The target was ClpS from Bacteroidota, an adaptor protein that delivers substrates to the Clp protease.

Target sequence: MTHYFSNILRDQESPKINPKELEQIDVLEEKEHQIILYNDDVNTFEHVIDCLVKICEHNYLQAEQCAYIVHHSGKCSVKTGSLDELVPKCNALLEEGLSAEVV

The binder began as this 87-residue helical miniprotein: SMREAMKEFRKMSDKEKEEQMEKYKKEMEKLLKELRAQGKKAAGKARILEKLLKKIKEIIASPGNLVRKLARVYNLLSIGRRVYLSN

Modelled complex:
């Protein structure tokens, strides 16, 4: 969801706009989220690394380090950002068979 | 967590996976109906859930691996639940 509601409402000083509702929408959309990638027994290191490079925009070294963390620690935060940015990226990771979620 | 959900999804039969996706879709529909009943104050949340539900329906109708489809639907529902419950 974009900020266009917030911009439109902020330009209005009319009392008929509920500031609490506007503030709640802004906080939700601007709140930083993250994608957590979990270890699983199904995907190879190579596949995980390739997905992180192409979907989360890691360079190879970053992706390799994240894959190691996932393997040894069970999970890794692989991307941070807005909900609008992360939902499509998380969906793409799931399409590739990885265990990921937006938190 | 998605890790535990994926383990359970892989144990399901194809019929069970399809039924579960339908249940997740119906839950999102229920949440959206409840937001719409709250009127204008919940319009922003309702709009977000409308987009998520549209994507859920597209995933259910699409071809592809059922475990991956179910995980994608579950992730979208999880996001919808958090939006619904947000302050």
């Amino acid at each position: 969801m974009t900020h266009y509601f917030s911009n439109i409402l902020r330009d209005q000083e009319s009392p008929k706009i509920n500031p609490k509702e506007l503030e709640q929408i802004d906080v939700l959309e601007e709140k930083e989220h993250q994608i957590i990638l979990y270890n699983d027994d199904v995907n190879t290191f190579e596949h995980v690394i390739d997905c992180l490079v192409k979907i989360c925009e890691h360079n190879y070294l970053q992706a390799e380090q994240c894959a190691y963390i996932v393997h040894h620690s069970g999970k890794c935060s692989v991307k941070t950002g807005s909900l609008d940015e992360l939902v499509p990226k998380c969906n793409a990771l799931l399409e590739e068979g990885l265990s990921a979620e937006v938190v | 967590s998605m890790r535990e959900a994926m383990k359970e999804f892989r144990k399901m039969s194809d019929k069970e996976k399809e039924e579960q996706m339908e249940k997740y879709k119906k839950e999102m529909e229920k949440l959206l109906k409840e937001l719409r009943a709250q009127g204008k104050k919940a319009a922003g949340k309702a709009r977000i859930l409308e987009k998520l539900l549209k994507k859920i329906k597209e995933i259910i109708a699409s071809p592809g691996n059922l475990v991956r489809k179910l995980a994608r639907v579950y992730n979208l529902l999880s996001i919808g639940r958090r939006v619904y419950l947000s302050n």

The starting site centered on the target's C-terminal helix and strand, from Leu83 to Val103, with neighboring Tyr38 and a few contacts nearer the N-terminus. All structures and outcomes here came from a structural model and remain plausible but untested predictions. Each step was made on, and compared with, the best design so far, called the parent sequence.

## Step 1: Arg10Met

Arg10Met made the design far inferior by the score. In binder helix 1, the arginine had only grazed target Asp40, Val42, Gly97 and Ser99, yet with methionine the model could not place the binder reliably. Such light contacts hardly explained the drop, though positive charge near Asp40 may have mattered.

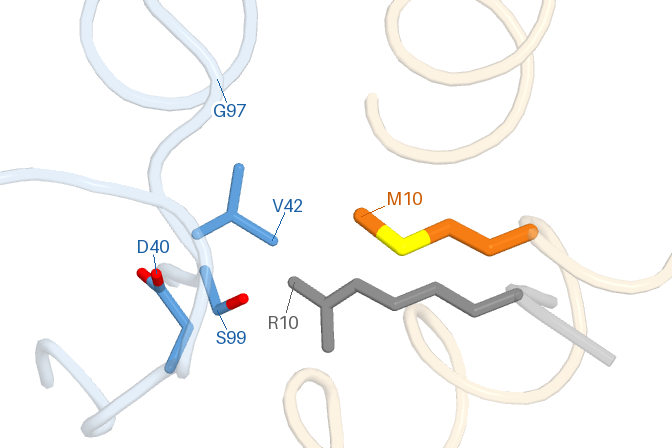
Arg10Met near target Asp40, Val42, Gly97 and Ser99, with the old side chain gray, the new one orange and target residues blue. These views use one predicted model apiece and draw its polar contacts as dashes; the description keeps to bonds found in a majority of the models.

## Step 2: Arg72Tyr

With Arg72Tyr, predicted affinity fell sharply. From binder helix 4, the arginine had hydrogen-bonded to target Asn91, rested on Leu94 and formed a salt bridge with Glu95. The variant had no dependable pose, perhaps because a rigid ring fitted poorly between those polar partners.

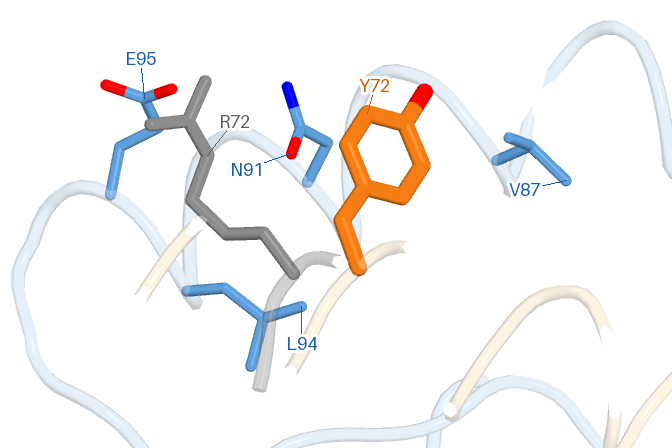
Arg72Tyr beside target Asn91, Leu94 and Glu95.

## Step 3: Ser1Ile/Arg3Phe

Ser1Ile/Arg3Phe was predicted to bind much worse. Both original residues, at the binder's N-terminus, had lain against target Tyr38, and Arg3 had also hydrogen-bonded to the Asn39 backbone. Phenylalanine's side chain could not supply that bond, but the pose became uncertain and neither change could be blamed alone.

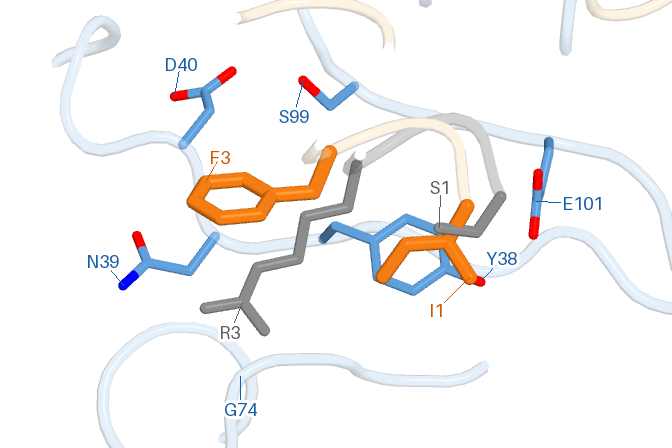
Ser1Ile/Arg3Phe near target Tyr38 and Asn39.

## Step 4: Arg10Asn/Arg82Leu

By the model, Arg10Asn/Arg82Leu was far less likely to bind. Arg82, in binder helix 4, had hydrogen-bonded to the backbone of target Val102 and touched Val103, while Arg10 had made only glancing contacts. No convincing complex formed. Removing two positive charges may have been costly against this acidic target.

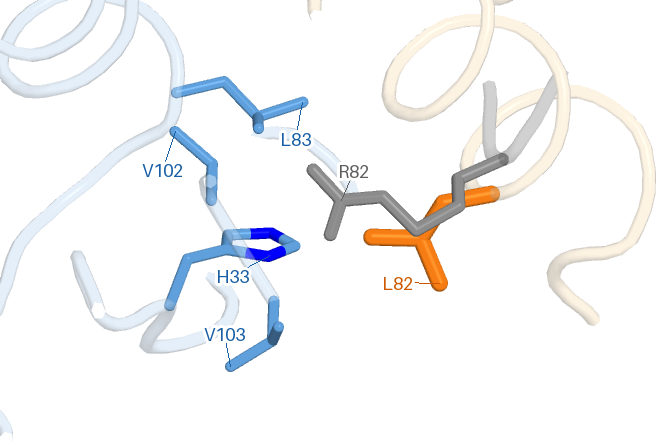
Arg82Leu beside target Val102 and Val103.

## Step 5: Met6Trp/Asn75Leu

Met6Trp/Asn75Leu proved inferior by the score. Binder Met6 had rested on target Ser99, and Asn75, in helix 4, on Leu94. Tryptophan added bulk and leucine removed a polar amide, but without a trustworthy pose their effects could not be separated.

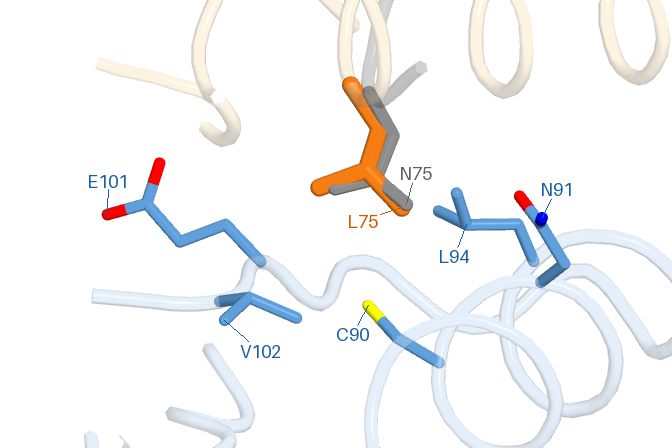
Asn75Leu near target Leu94, Glu101 and Val102.

## Step 6: Arg68Tyr

Predicted affinity fell with Arg68Tyr. In binder helix 4, tyrosine kept the arginine's packing against target Glu95 and Gly97 but lost its hydrogen bond to the Glu95 backbone. Binder Arg72 also lost its bond to target Asn91. New contacts from binder Lys51 to target Glu29, and from Asn75 to Glu101, apparently did not compensate.

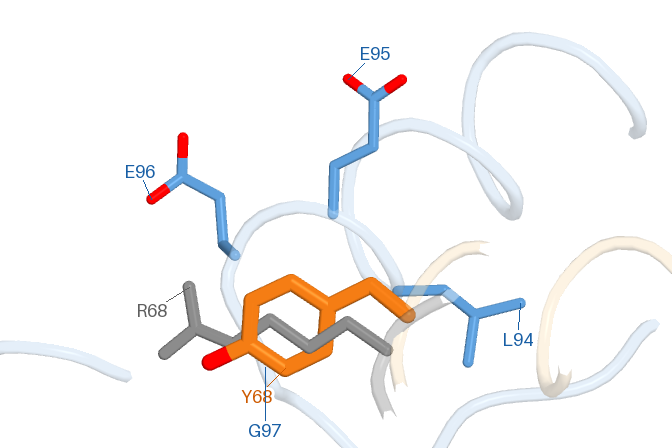
Arg68Tyr beside target Glu95 and Gly97.

## Step 7: Ser1Ile/Arg68Trp

Ser1Ile/Arg68Trp was far inferior by the score. It replaced the serine on target Tyr38 and the arginine bonded to the Glu95 backbone, and the binder's placement became unreliable. Both changes had precedents among the poorer variants, so either could have been responsible.

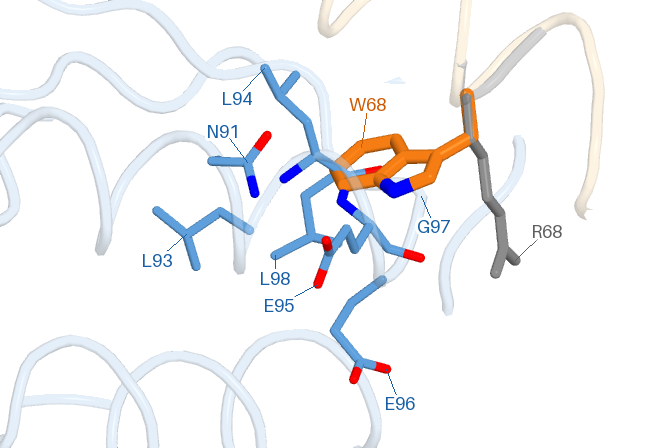
Arg68Trp, laid onto the earlier design's pose, near target Glu95 and Gly97.

## Step 8: Arg72Gln

Arg72Gln was predicted to bind better and became the parent sequence. Glutamine stayed against target Asn91 and Leu94, hydrogen-bonded to the Asn91 backbone, and replaced the Glu95 salt bridge with a hydrogen bond. Charge was evidently dispensable here, and the shorter amide may have matched the spacing better.

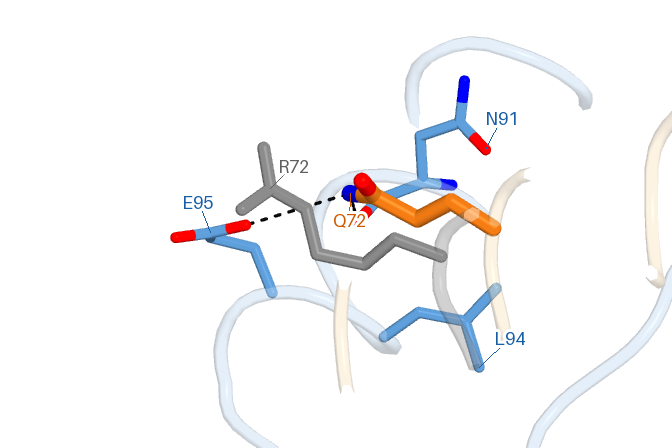
Arg72Gln beside target Asn91, Leu94 and Glu95.

## Step 9: Ala71Gly

Ala71Gly left the design less likely to bind, by the model. Both residues only brushed target Leu94, so the contacts offered no explanation. Glycine favors helices less than alanine does and may have loosened binder helix 4.

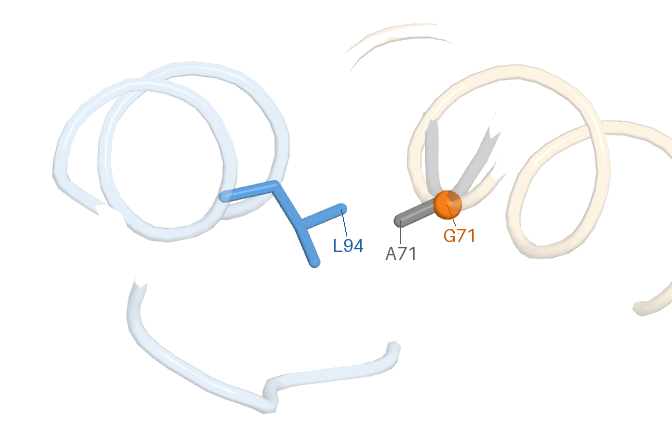
Ala71Gly near target Leu94.

## Step 10: Ala42Val

Predicted affinity rose with Ala42Val, and the change was carried forward. In the loop before binder helix 3, alanine had made no lasting target contact, whereas valine lightly touched Gln24. Binder Arg3 meanwhile stopped packing against target Asn39. These small differences did not clearly account for the gain.

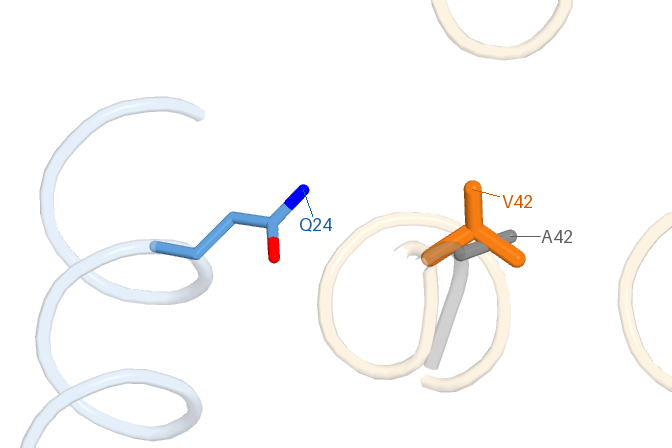
Ala42Val near target Gln24.

## Step 11: Gln72Met

Gln72Met was predicted to bind worse. Methionine preserved the packing on target Asn91 and Leu94 but made neither of glutamine's hydrogen bonds, and binder Asn75 lost contact with target Glu101. Since the two side chains are similar in length, the amide was probably what counted.

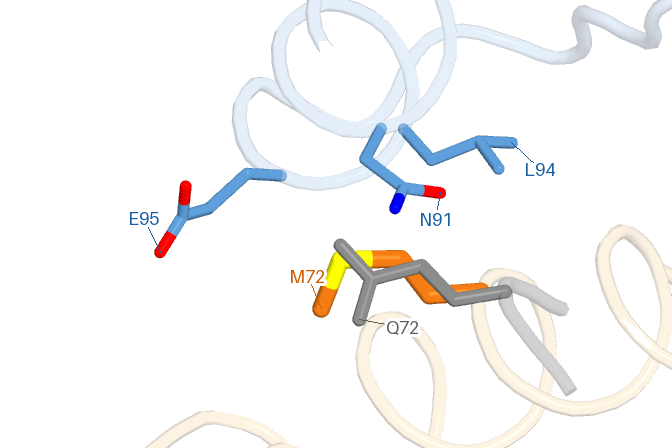
Gln72Met beside target Asn91, Leu94 and Glu95.

## Step 12: Arg68Glu

By the score, Arg68Glu was inferior. Glutamate lay against target Leu94 and Glu95, and binder Ala71 moved onto Leu94, but the hydrogen bond to the Glu95 backbone disappeared, as it had with tyrosine. The change also put negative charge beside an acidic helix end, which likely favored arginine.

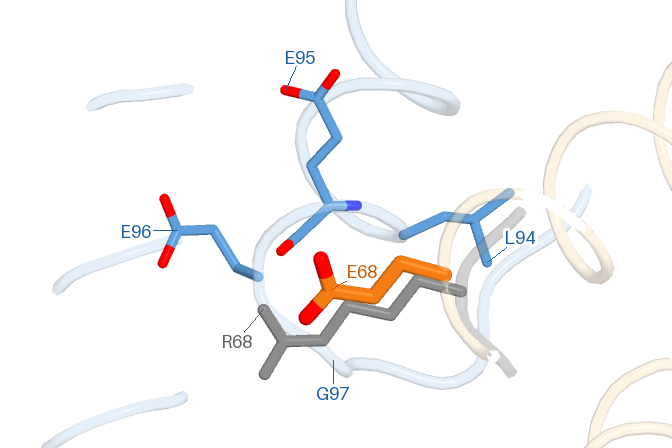
Arg68Glu near target Leu94, Glu95 and Gly97.

## Step 13: Ile79Thr

Ile79Thr caused a large fall in predicted affinity. From binder helix 4, isoleucine had spanned target Leu83 and Val102, while threonine reached only Leu83. Binder Asn75 also left target Glu101. The smaller, more polar side chain probably covered this hydrophobic patch too poorly.

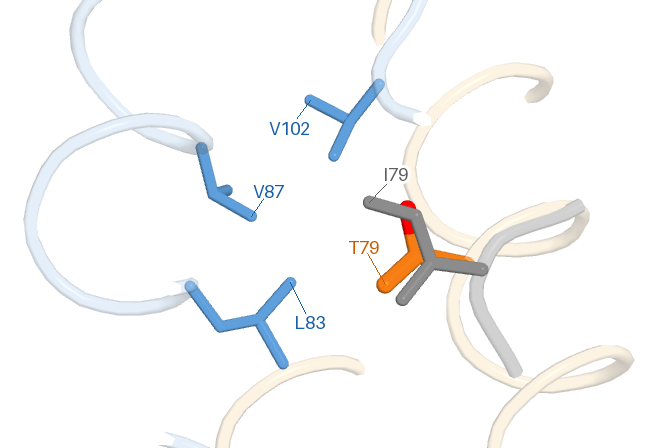
Ile79Thr among target Leu83, Val87 and Val102.

## Step 14: Lys41Leu

Lys41Leu left predicted affinity about level and was not kept. Lysine and leucine alike merely skimmed target Gln24 from the binder loop, suggesting that this side chain contributed little.

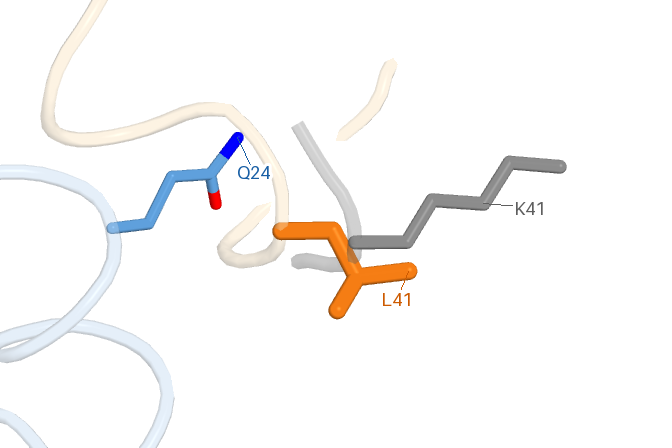
Lys41Leu near target Gln24.

## Step 15: Lys51Trp

Lys51Trp was about equal by the score, so the parent sequence stood. In binder helix 3, lysine had just reached target Glu29, whereas tryptophan lay against Met1, Tyr4, Leu83, Asp84 and Val87. The pose shifted, bringing binder Lys55 and Leu76 onto target Val87 but pulling Asn75 off Leu94 and Arg82 off Val103. The gains and losses seemed to cancel.

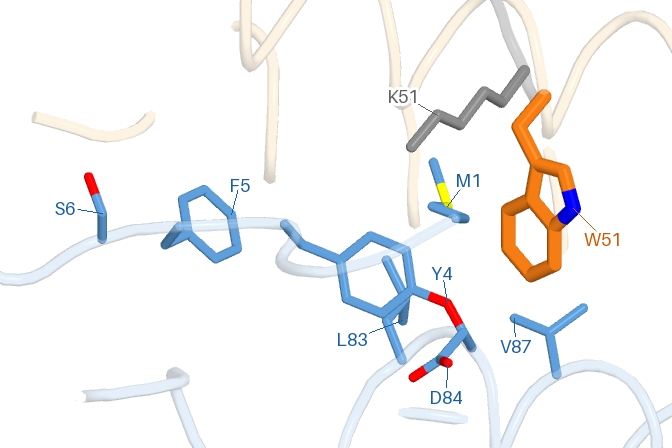
Lys51Trp near target Met1, Tyr4, Leu83, Asp84 and Val87.

## Step 16: Met6Lys/Lys51Ala

Met6Lys/Lys51Ala was more likely to bind, by the model, and both changes entered the parent sequence. Where methionine had only grazed the target, Lys6 hydrogen-bonded to Ser99 and to the backbone of Gly97 and Leu98. Ala51 settled against Phe5, Ile8 and Leu9 of the target's N-terminal helix.

Binder Lys40 gained a backbone hydrogen bond to target Gln24, and Arg47 bonded to the backbone of Pro15 and Lys16, although Arg68 stopped packing on Glu95 and Asn75 on Glu101. Lysine's amine suited backbone carbonyls and alanine may have let the helices approach, but neither change was tested alone.

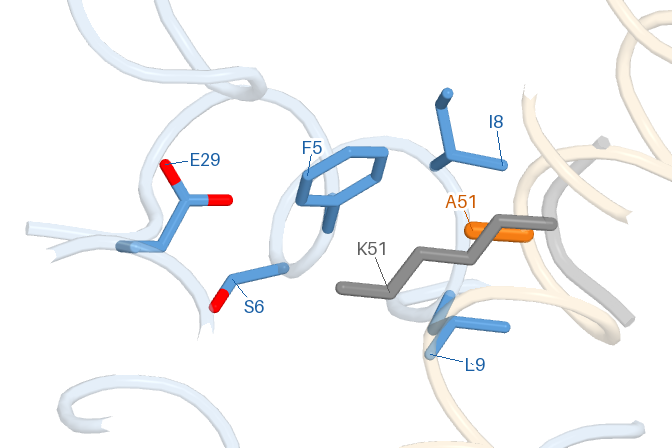
Lys51Ala near target Phe5, Ile8, Leu9 and Glu29.

## Step 17: Glu50Arg/Lys54Arg

Predicted affinity dropped with Glu50Arg/Lys54Arg. In binder helix 3, Glu50 had touched target Leu9, and Lys54 had packed on Ile8, formed a salt bridge with Asp11 and hydrogen-bonded to Ser14. Neither arginine held a stable contact. Binder Arg47 lost its bonds to the target backbone, and the loop rearranged against Gln24. Clustered positive charge may have unsettled this face.

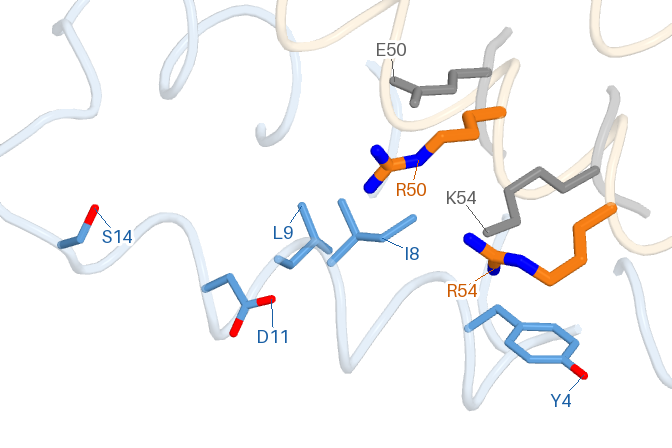
Glu50Arg/Lys54Arg near target Ile8, Leu9, Asp11 and Ser14.

## Step 18: Lys45Arg/Asn75Ser

Lys45Arg/Asn75Ser was predicted to bind far worse. Binder Lys45 had brushed target Gln24 and Leu28, which arginine did not. Asn75 had packed on Leu94 and hydrogen-bonded to the Val102 backbone, whereas serine, probably too short, only grazed Cys90 and Leu94. Binder Gln72 gained contacts with target Asn91, but backbone bonds involving target Gln24 and Lys16 were lost. Either change could have contributed.

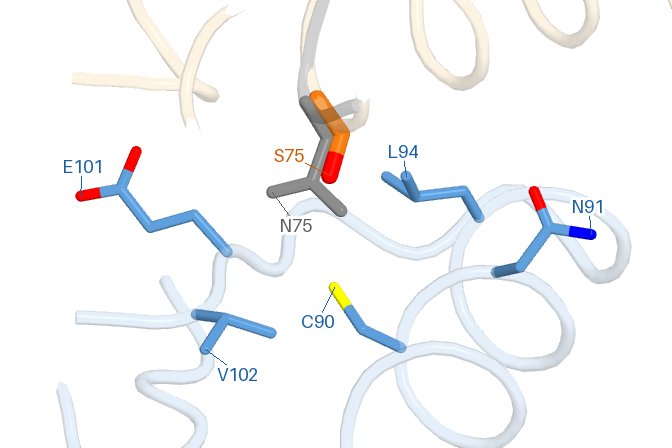
Asn75Ser near target Cys90, Leu94 and Val102.

## Step 19: Ala51Val

Ala51Val was inferior by the score. Valine met the same target residues as alanine, Phe5, Ile8 and Leu9, and binder Ala43 reached Glu21. However, binder Arg47, Glu50 and Lys54 stopped packing on target Ile17, Leu9 and Ile8, respectively. In this pose, the branched side chain may have wedged the helices apart.

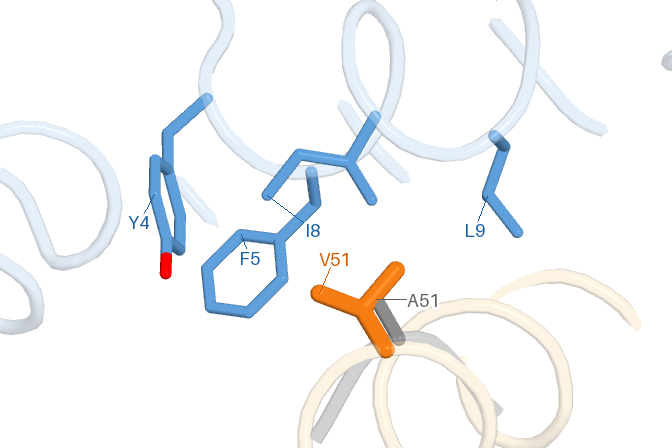
Ala51Val beside target Phe5, Ile8 and Leu9.

## What the target favored

The best design, from step 16, carried Met6Lys/Ala42Val/Lys51Ala/Arg72Gln. It was far superior to the start by the score and had a confidently modelled interface.

Final sequence: SMREAKKEFRKMSDKEKEEQMEKYKKEMEKLLKELRAQGKKVAGKARILEALLKKIKEIIASPGNLVRKLAQVYNLLSIGRRVYLSN

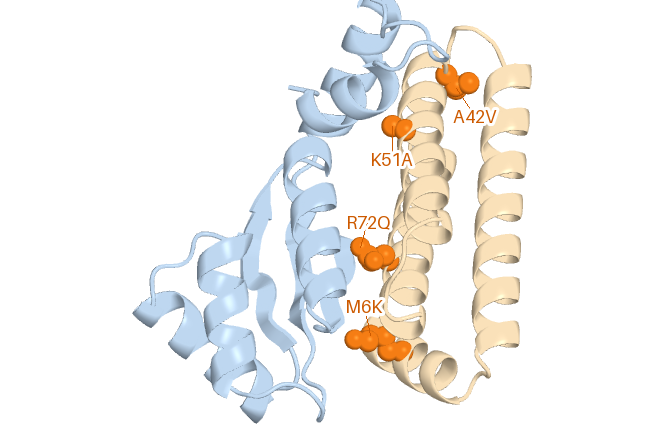
The final complex, with the target pale blue, the binder pale orange and side chains differing from the start as orange spheres.

Along binder helix 4, the predictions favored hydrophobic Ile79 over target Leu83 and Val102, and an amide at position 72 beside Leu94, although Gln72's hydrogen bonds did not persist in the final model. Arg68, Asn75 and Arg82 supplied hydrogen bonds to the target backbone at Glu95 and Val102.

In helix 1, binder Met2 covered target Tyr38, Leu94 and the final strand, and Arg3 and Lys6 bonded to the backbone. In helix 3, Ile48, a small residue at 51 and Leu52 met the hydrophobic surface around target Phe5, flanked by Arg47 and Lys54 pairing with target Glu21 and Asp11. Several of these positions were never varied alone.

The predictions disfavored removing Arg10, placing aromatic or acidic residues at 68, tyrosine or methionine at 72, glycine at 71, threonine at 79 and valine at 51. Overall, they favored closely fitted hydrophobic contacts ringed by hydrogen-bond donors, and trading those donors for nonpolar bulk generally lowered predicted affinity.